Researcher: The target is acyl-CoA thioesterase from Nocardia.

Target sequence: MHTYEIQLRRTDIDAQQHLNNVVFAQFLDKARADLLDRHESSGAPWRVVVAGQRLSYRQPLLFRTAPVTVTSIVERIGTTSFTLAHQVRDHENLYLSATSTLVAVGACGEPGHDTTAPRPLTGSEREYLMTLAAPRA

Starting binder sequence: QNFELEIRVRPLPGIPALDWSRFDRIITSEEFQRRVAEKMALLPERPEVPFVFRADGYELFTTVRRPN

The two are predicted to dock like this:
């Protein structure tokens, strides 16, 4: 499981003292970027594109000085795509759950063509994603 | 209160694939959020409300729904 710690700022809060819904999406973006950056294979960039996202806003998050955590697991690994499952939470509360479907694109380490076409995940990418997969029940 | 937002992306021909940072900018934009709020207002009477949001050559097939 990947974890990413977020410190809230007062500018993240709306007039009702709740975290703005748009800021939740920004937290997921930061967590995803960190998750992908930890994979440093062949030196080739790991370009992924978004096929879809689902967000479930569970309860409001009030401003506080204690951080919240973005947790991420790999829910599914396909041929060209994978699904991340995210939660924004602390020890006691779940504030948001989400899934993101991402597709690998471009050349997998080959010089020349920068394409937007889906490509198969590399063996190294698949191995990394498997280390983040949900544990068996 | 609680709600679910589902988004599926379809780029138009000749437009680059949608990277995460550009996707984030679209869905956090004032116009997209206004459309979501408009559709949320219909949820008391409907279990889900679909709409298509077009930005920067992308089509975002979007559904706002009550959670189960």
């Amino acid at each position: 499981m990947h974890t990413y710690e977020i410190q809230l700022r007062r500018t993240d809060i709306d007039a009702q003292q709740h975290l703005n819904n748009v800021v939740f999406a920004q937290f997921l973006d930061k967590a995803r970027a960190d998750l992908l950056d930890r994979h440093e294979s062949s030196g080739a960039p790991w370009r992924v594109v978004v096929a879809g996202q689902r967000l479930s806003y569970r309860q409001p998050l009030l401003f506080r000085t204690a951080p919240v955590t973005v947790t991420s697991i790999v829910e599914r690994i396909g041929t060209t795509s994978f699904t991340l499952a995210h939660q924004v939470r602390d020890h006691e509360n779940l504030y948001l759950s989400a899934t993101s479907t991402l597709v690998a694109v471009g050349a997998c380490g080959e010089p020349g063509h920068d394409t937007t076409a889906p490509r198969p995940l590399t063996g190294s990418e698949r191995e990394y994603l498997m280390t983040l997969a949900a544990p068996r029940a | 209160q609680n709600f679910e937002l589902e988004i599926r992306v379809r780029p138009l021909p000749g437009i680059p694939a949608l990277d995460w940072s550009r996707f984030d900018r679209i869905i956090t934009s004032e116009e997209f959020q206004r459309r979501v709020a408009e559709k949320m207002a219909l949820l008391p009477e409907r279990p889900e409300v679909p709409f298509v949001f077009r930005a920067d050559g992308y089509e975002l097939f979007t559904t706002v729904r009550r959670p189960n």

The structures are computed, and every effect on binding is a prediction rather than a measurement.

The first step is A17P, in a binder loop. What happens?

Modeller: Predicted binding is stronger, so A17P enters the working design. Alanine rests against target V49; proline keeps that contact and also reaches target T116. Its ring may help by covering more surface and stiffening the loop.

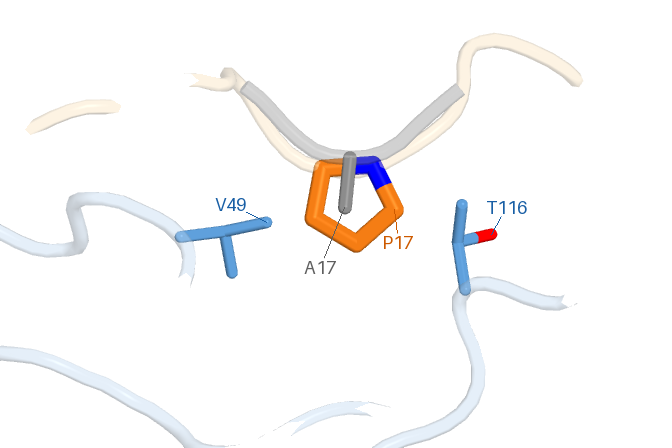
A17P beside target V49 and T116, with the old side chain gray, the new one orange and target residues blue. Only one of the repeated predictions is pictured each time, with dashes for its possible hydrogen bonds; the text follows the consensus of the predictions, so the two can differ.

Researcher: What about L18I, next door?

Modeller: Predicted binding is essentially unchanged, and leucine stays. Both residues form a backbone hydrogen bond with target V50. Isoleucine adds packing against that valine, to no evident benefit.

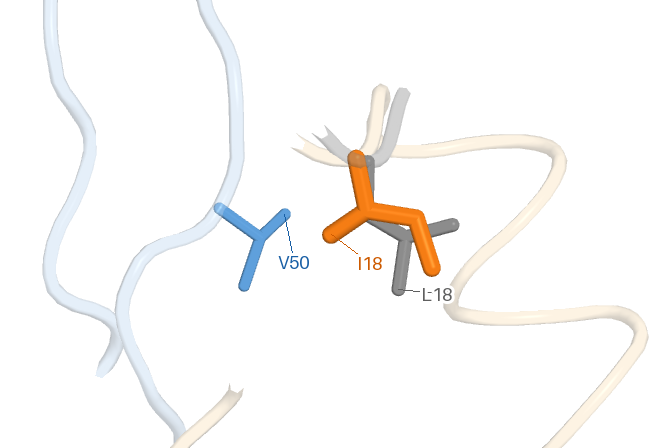
L18I beside target V50.

Researcher: How does N2F/W20Q fare, at the binder's N-terminal end and in its first helix?

Modeller: The calculation has no real preference, so neither edit is kept. Binder F2 touches target R58 and Q59 but lacks asparagine's hydrogen bond to the R58 backbone. Binder Q20 retains tryptophan's contacts with target V50 and L102, trades S100 for V48, and hydrogen bonds to R32, which also gains a salt bridge to binder D24. The edits could be individually neutral or could cancel.

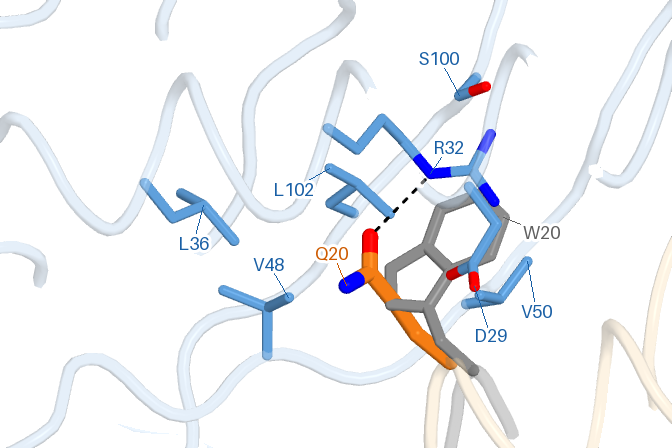
W20Q among target R32, V48, V50, S100 and L102.

Researcher: And D19W, in the loop before that helix?

Modeller: It leaves predicted binding about level and is not adopted. Aspartate only grazes target V49 and V50, whereas tryptophan lies against R47, V48, V49 and V105, and binder F3 gains contact with target N21. The contacts don't explain why this brings no gain.

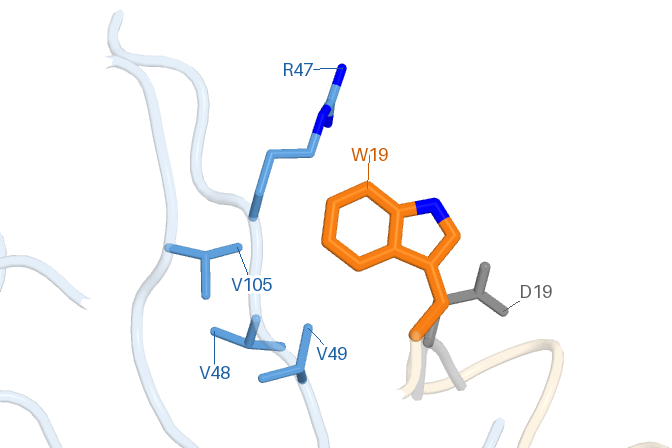
D19W with target R47, V48, V49 and V105.

Researcher: What does E4W do in the binder's first strand?

Modeller: It is predicted to diminish binding. Tryptophan preserves glutamate's contact with target R54 and a hydrogen bond to S56, but binder N2 loses its bond to the target R58 backbone. Removing a negative charge beside R54 may also matter.

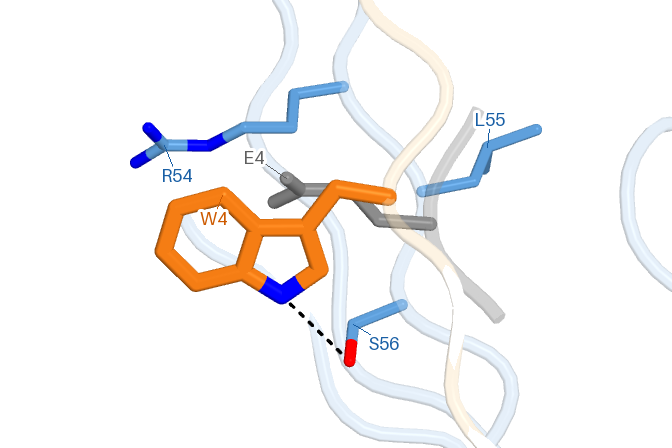
E4W opposite target R54, L55 and S56.

Researcher: And the smaller E4N?

Modeller: Predicted binding is weaker, so E4 stays. Asparagine hydrogen bonds to target S56 but no longer touches R54, and a new contact between binder L5 and target L55 does not compensate. Bonding to S56 alone seems insufficient.

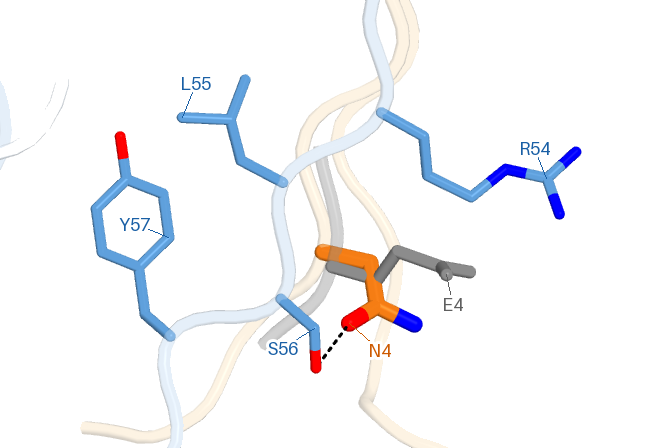
E4N alongside target R54 through Y57.

Researcher: What comes of F23N, in the first helix?

Modeller: The calculation strongly disfavors it. Phenylalanine sits against target V50 and Q53, while the variant cannot be placed reliably on the target. A small polar amide probably cannot replace the ring's broad nonpolar surface.

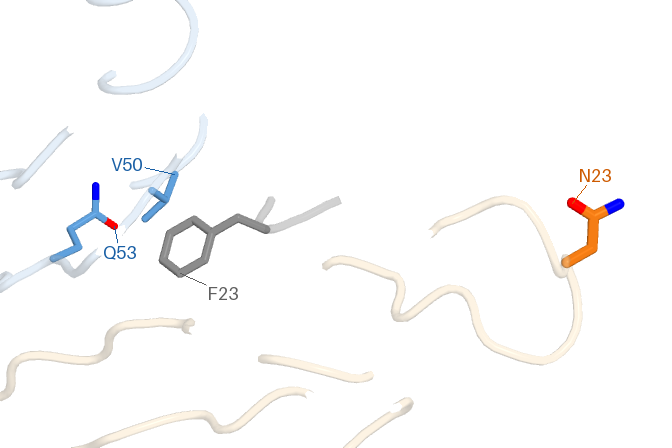
F23N overlaid on the earlier design's pose, with target V50 and Q53.

Researcher: Back on the strand, how does E4Y do?

Modeller: Predicted binding is much weaker. No dependable bound arrangement emerges, so the fate of the contacts with target R54 and S56 is unknown. Like tryptophan and asparagine, tyrosine removes the negative charge, though that doesn't explain its larger penalty.

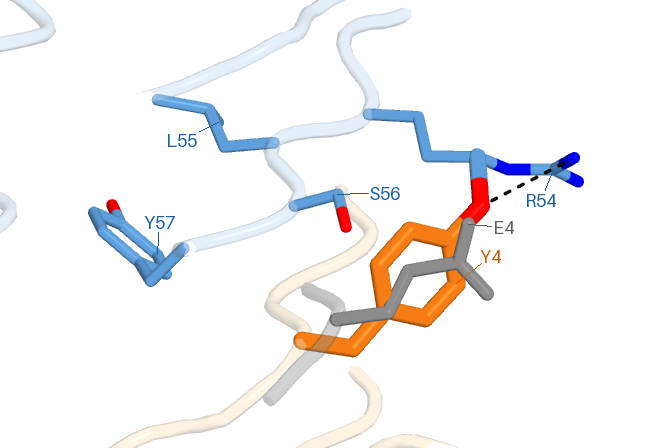
E4Y with target R54 through Y57.

Researcher: And L5D, one residue along?

Modeller: It is predicted to diminish binding sharply. Leucine pairs backbone to backbone with target L55, and the variant's placement is uncertain. Aspartate is a poor strand former and is costly to bury, either of which could upset that pairing.

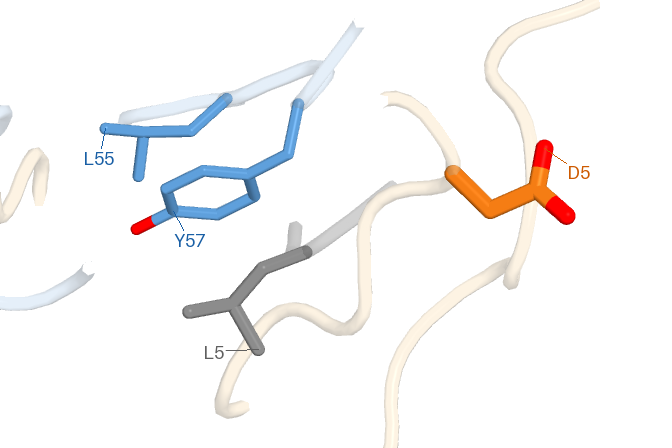
L5D superimposed on the earlier design's pose, near target L55 and Y57.

Researcher: What is the effect of W20P?

Modeller: Predicted binding is much stronger, and W20P joins A17P in the working design. Tryptophan contacts target R32, V50, S100 and L102; proline settles against just V48 and V50, while binder L5 gains contact with target L55. Proline often suits the start of a helix, so it may steady the backbone while fitting compactly against the valines.

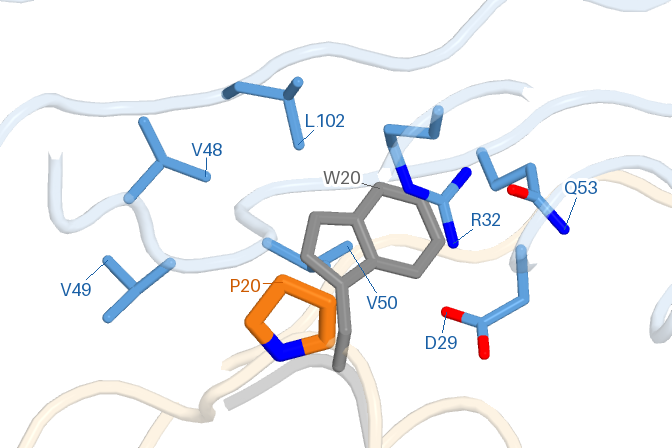
W20P among target R32, V48, V50 and L102.

Researcher: From there, what does P17W do?

Modeller: It makes little difference to predicted binding, so proline remains. Tryptophan keeps the contact with target V49 and extends to A51 and P118. The added surface may simply offset the loss of proline's rigidity.

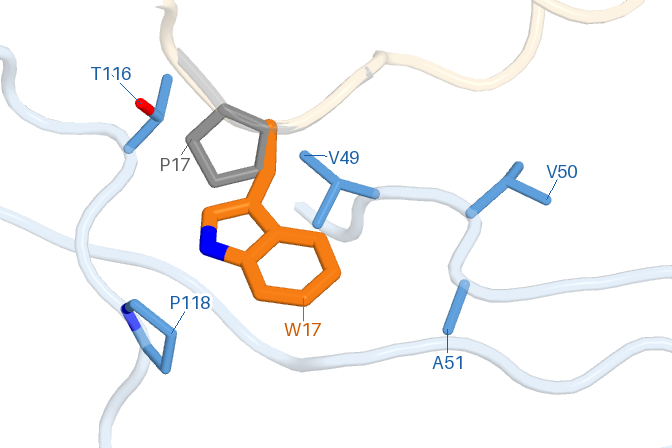
P17W near target V49, A51, T116 and P118.

Researcher: How about I7S/Q33M, in the first strand and second helix?

Modeller: The pair is heavily disfavored by the calculation. Binder position 7 keeps its backbone bond to target Q53, and position 33 still touches target V22. Binder V9 loses its packing against target A51, although binder D24 gains a salt bridge to target R32. Serine may support the strand less well than isoleucine, but neither edit can be blamed alone.

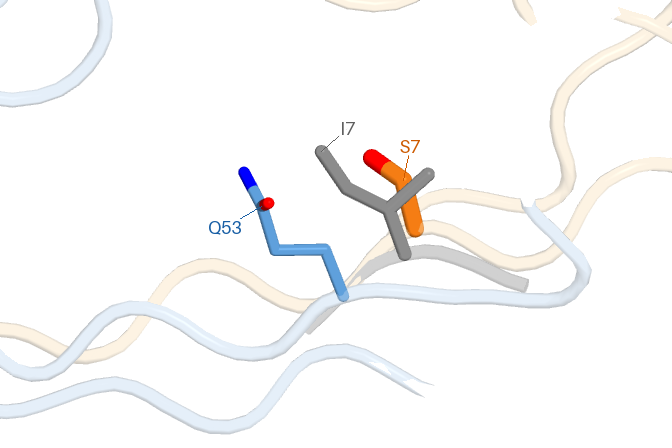
I7S beside target Q53.

Researcher: And R8S, in the same strand?

Modeller: Predicted binding holds steady, and arginine stays. Either residue only brushes target A51 and G52, which suggests this side chain contributes little to the interface.

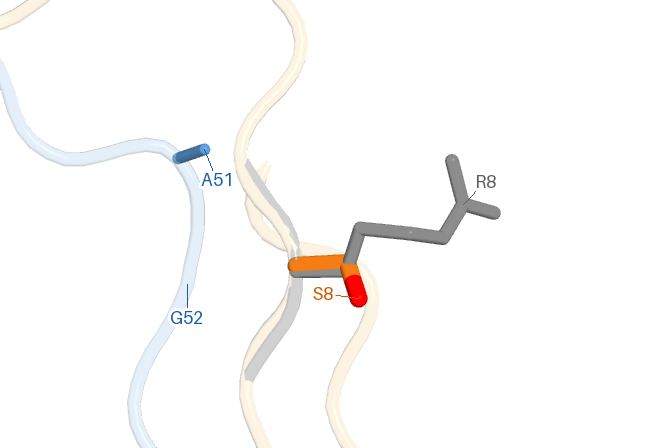
R8S near target A51 and G52.

Researcher: What happens with F23W?

Modeller: Predicted binding is weaker. Tryptophan meets target V50 and Q53 as phenylalanine does, and binder P20 and T28 gain contacts with target R32 and Q26, respectively. The contacts don't account for the decline; the larger ring may fit less comfortably.

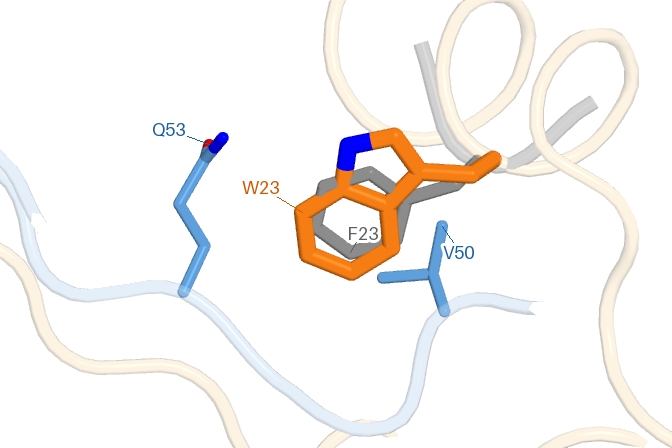
F23W with target V50 and Q53.

Researcher: And with F23L?

Modeller: That edit is predicted to diminish binding greatly. Leucine holds on to target V50 but loses Q53. Being hydrophobic is apparently not enough here, and the reach of a flat ring may matter.

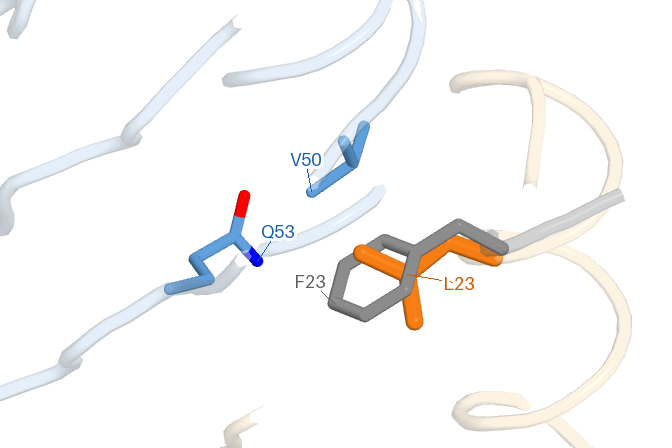
F23L beside target V50 and Q53.

Researcher: What about F23R?

Modeller: Predicted binding is far weaker, so F23 stays. Arginine touches target V50 and Q53, hydrogen bonds to Q53 and forms a salt bridge with D29, but its charge lies near target R32. Binder L5, P20 and D24 also lose packing against target L55, V48 and D29, respectively. Repulsion and the cost of partly burying a charge plausibly outweigh the new bonds.

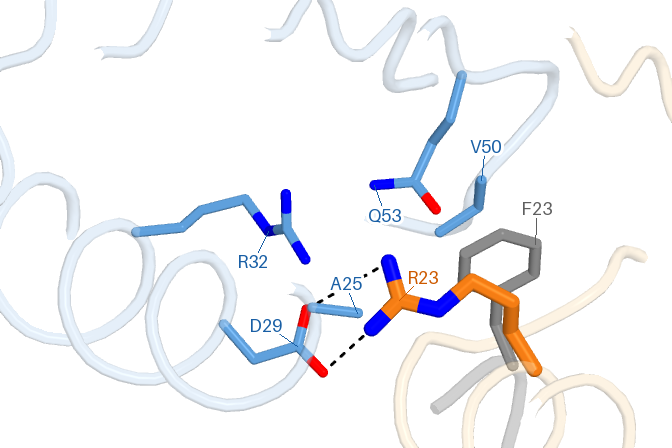
F23R among target D29, R32, V50 and Q53.

Researcher: How does P67L fare, in the binder's C-terminal loop?

Modeller: It is predicted to boost binding and goes into the working design. Proline has no consistent contact with the target, whereas leucine reaches target S56. The longer side chain seems to extend the interface beside the paired strands.

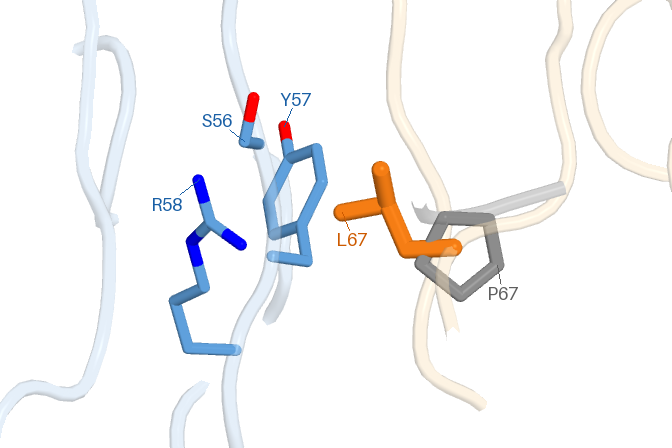
P67L near target S56, Y57 and R58.

Researcher: What does F3D/P20W do?

Modeller: The calculation strongly disfavors this step, and it is dropped. In the binder's first strand, D3 keeps the backbone bond to target Y57 but loses phenylalanine's packing against it. Binder W20 returns to target R32, V50, S100 and L102, giving up V48. Binder N2 loses its bond to target R58 and binder L67 leaves target S56, while binder D24 and M40 gain contacts with target R32 and Y57. Undoing W20P probably costs a good deal, so the share due to F3D is unclear.

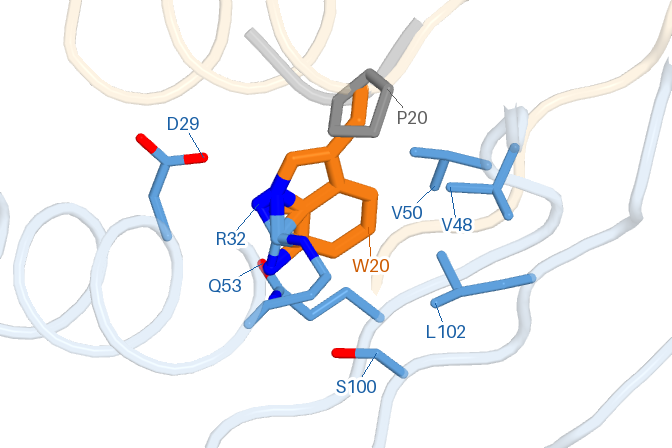
P20W among target R32, V48, V50, S100 and L102.

Researcher: And D24L/M40Q, in the first and second helices?

Modeller: The pair is favored by the calculation, and both edits are kept. Binder D24 touches target Q26 and D29, putting two negative charges close together. Leucine keeps those contacts, removes the repulsion and adds target A25, while binder P20 gains contact with target R32. Neither residue at binder position 40 touches the target consistently, so D24L is the likelier contributor, though no variant isolates it.

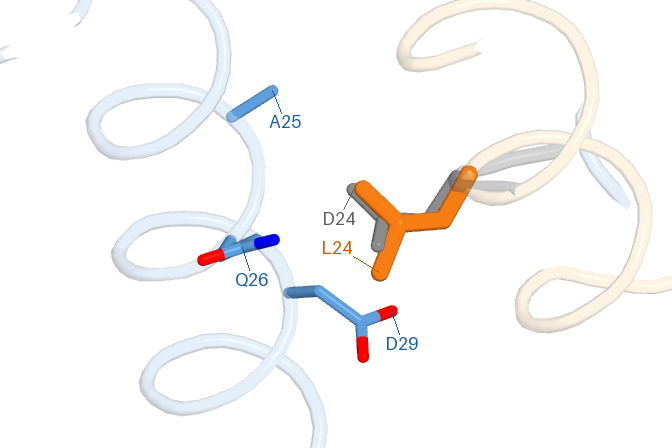
D24L against target A25, Q26 and D29.

Researcher: Which design comes out best overall?

Modeller: The one carrying A17P/W20P/D24L/M40Q/P67L. Its predicted binding is much stronger than the starting binder's, and its interface is modelled with confidence.

Final sequence: QNFELEIRVRPLPGIPPLDPSRFLRIITSEEFQRRVAEKQALLPERPEVPFVFRADGYELFTTVRRLN

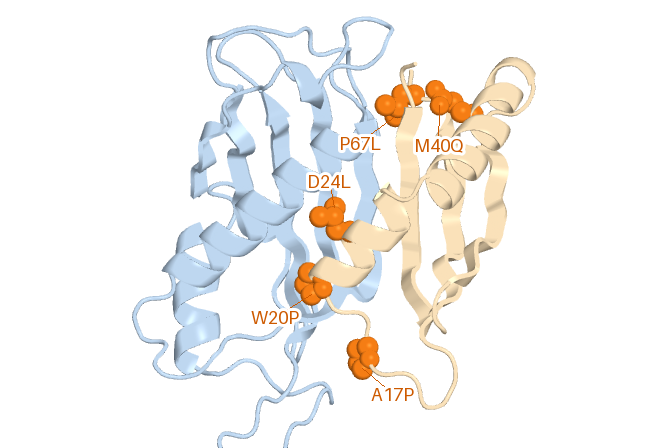
The final complex, with the target pale blue, the binder pale orange and side chains that differ from the start as orange spheres.

Researcher: So what does this target want from a binder?

Modeller: The predictions favor a binder strand that pairs with the target's, with backbone bonds from binder F3, L5, I7 and V9 to target Y57, L55, Q53 and A51, continued by binder loop residue L18 on target V50. Along that strand they prefer glutamate at position 4, which in the final model forms a salt bridge with target R54 and a hydrogen bond with S56. Making the strand's hydrophobic residues polar looks risky, most clearly at position 5, since positions 3 and 7 change only in paired edits.

Around target V48, V49 and V50, they favor proline over tryptophan at binder position 20, proline or tryptophan at 17, and phenylalanine at 23, spanning target V50 and Q53. Asparagine, leucine, arginine and tryptophan are all disfavored at 23. Leucine suits binder position 67 beside target S56, and probably position 24 against the target helix.

The predictions also suggest avoiding like charges near target D29 and R32, and bulk added only to make more contacts. The largest predicted gain comes from replacing a tryptophan with a small, rigid proline that touches less of the target.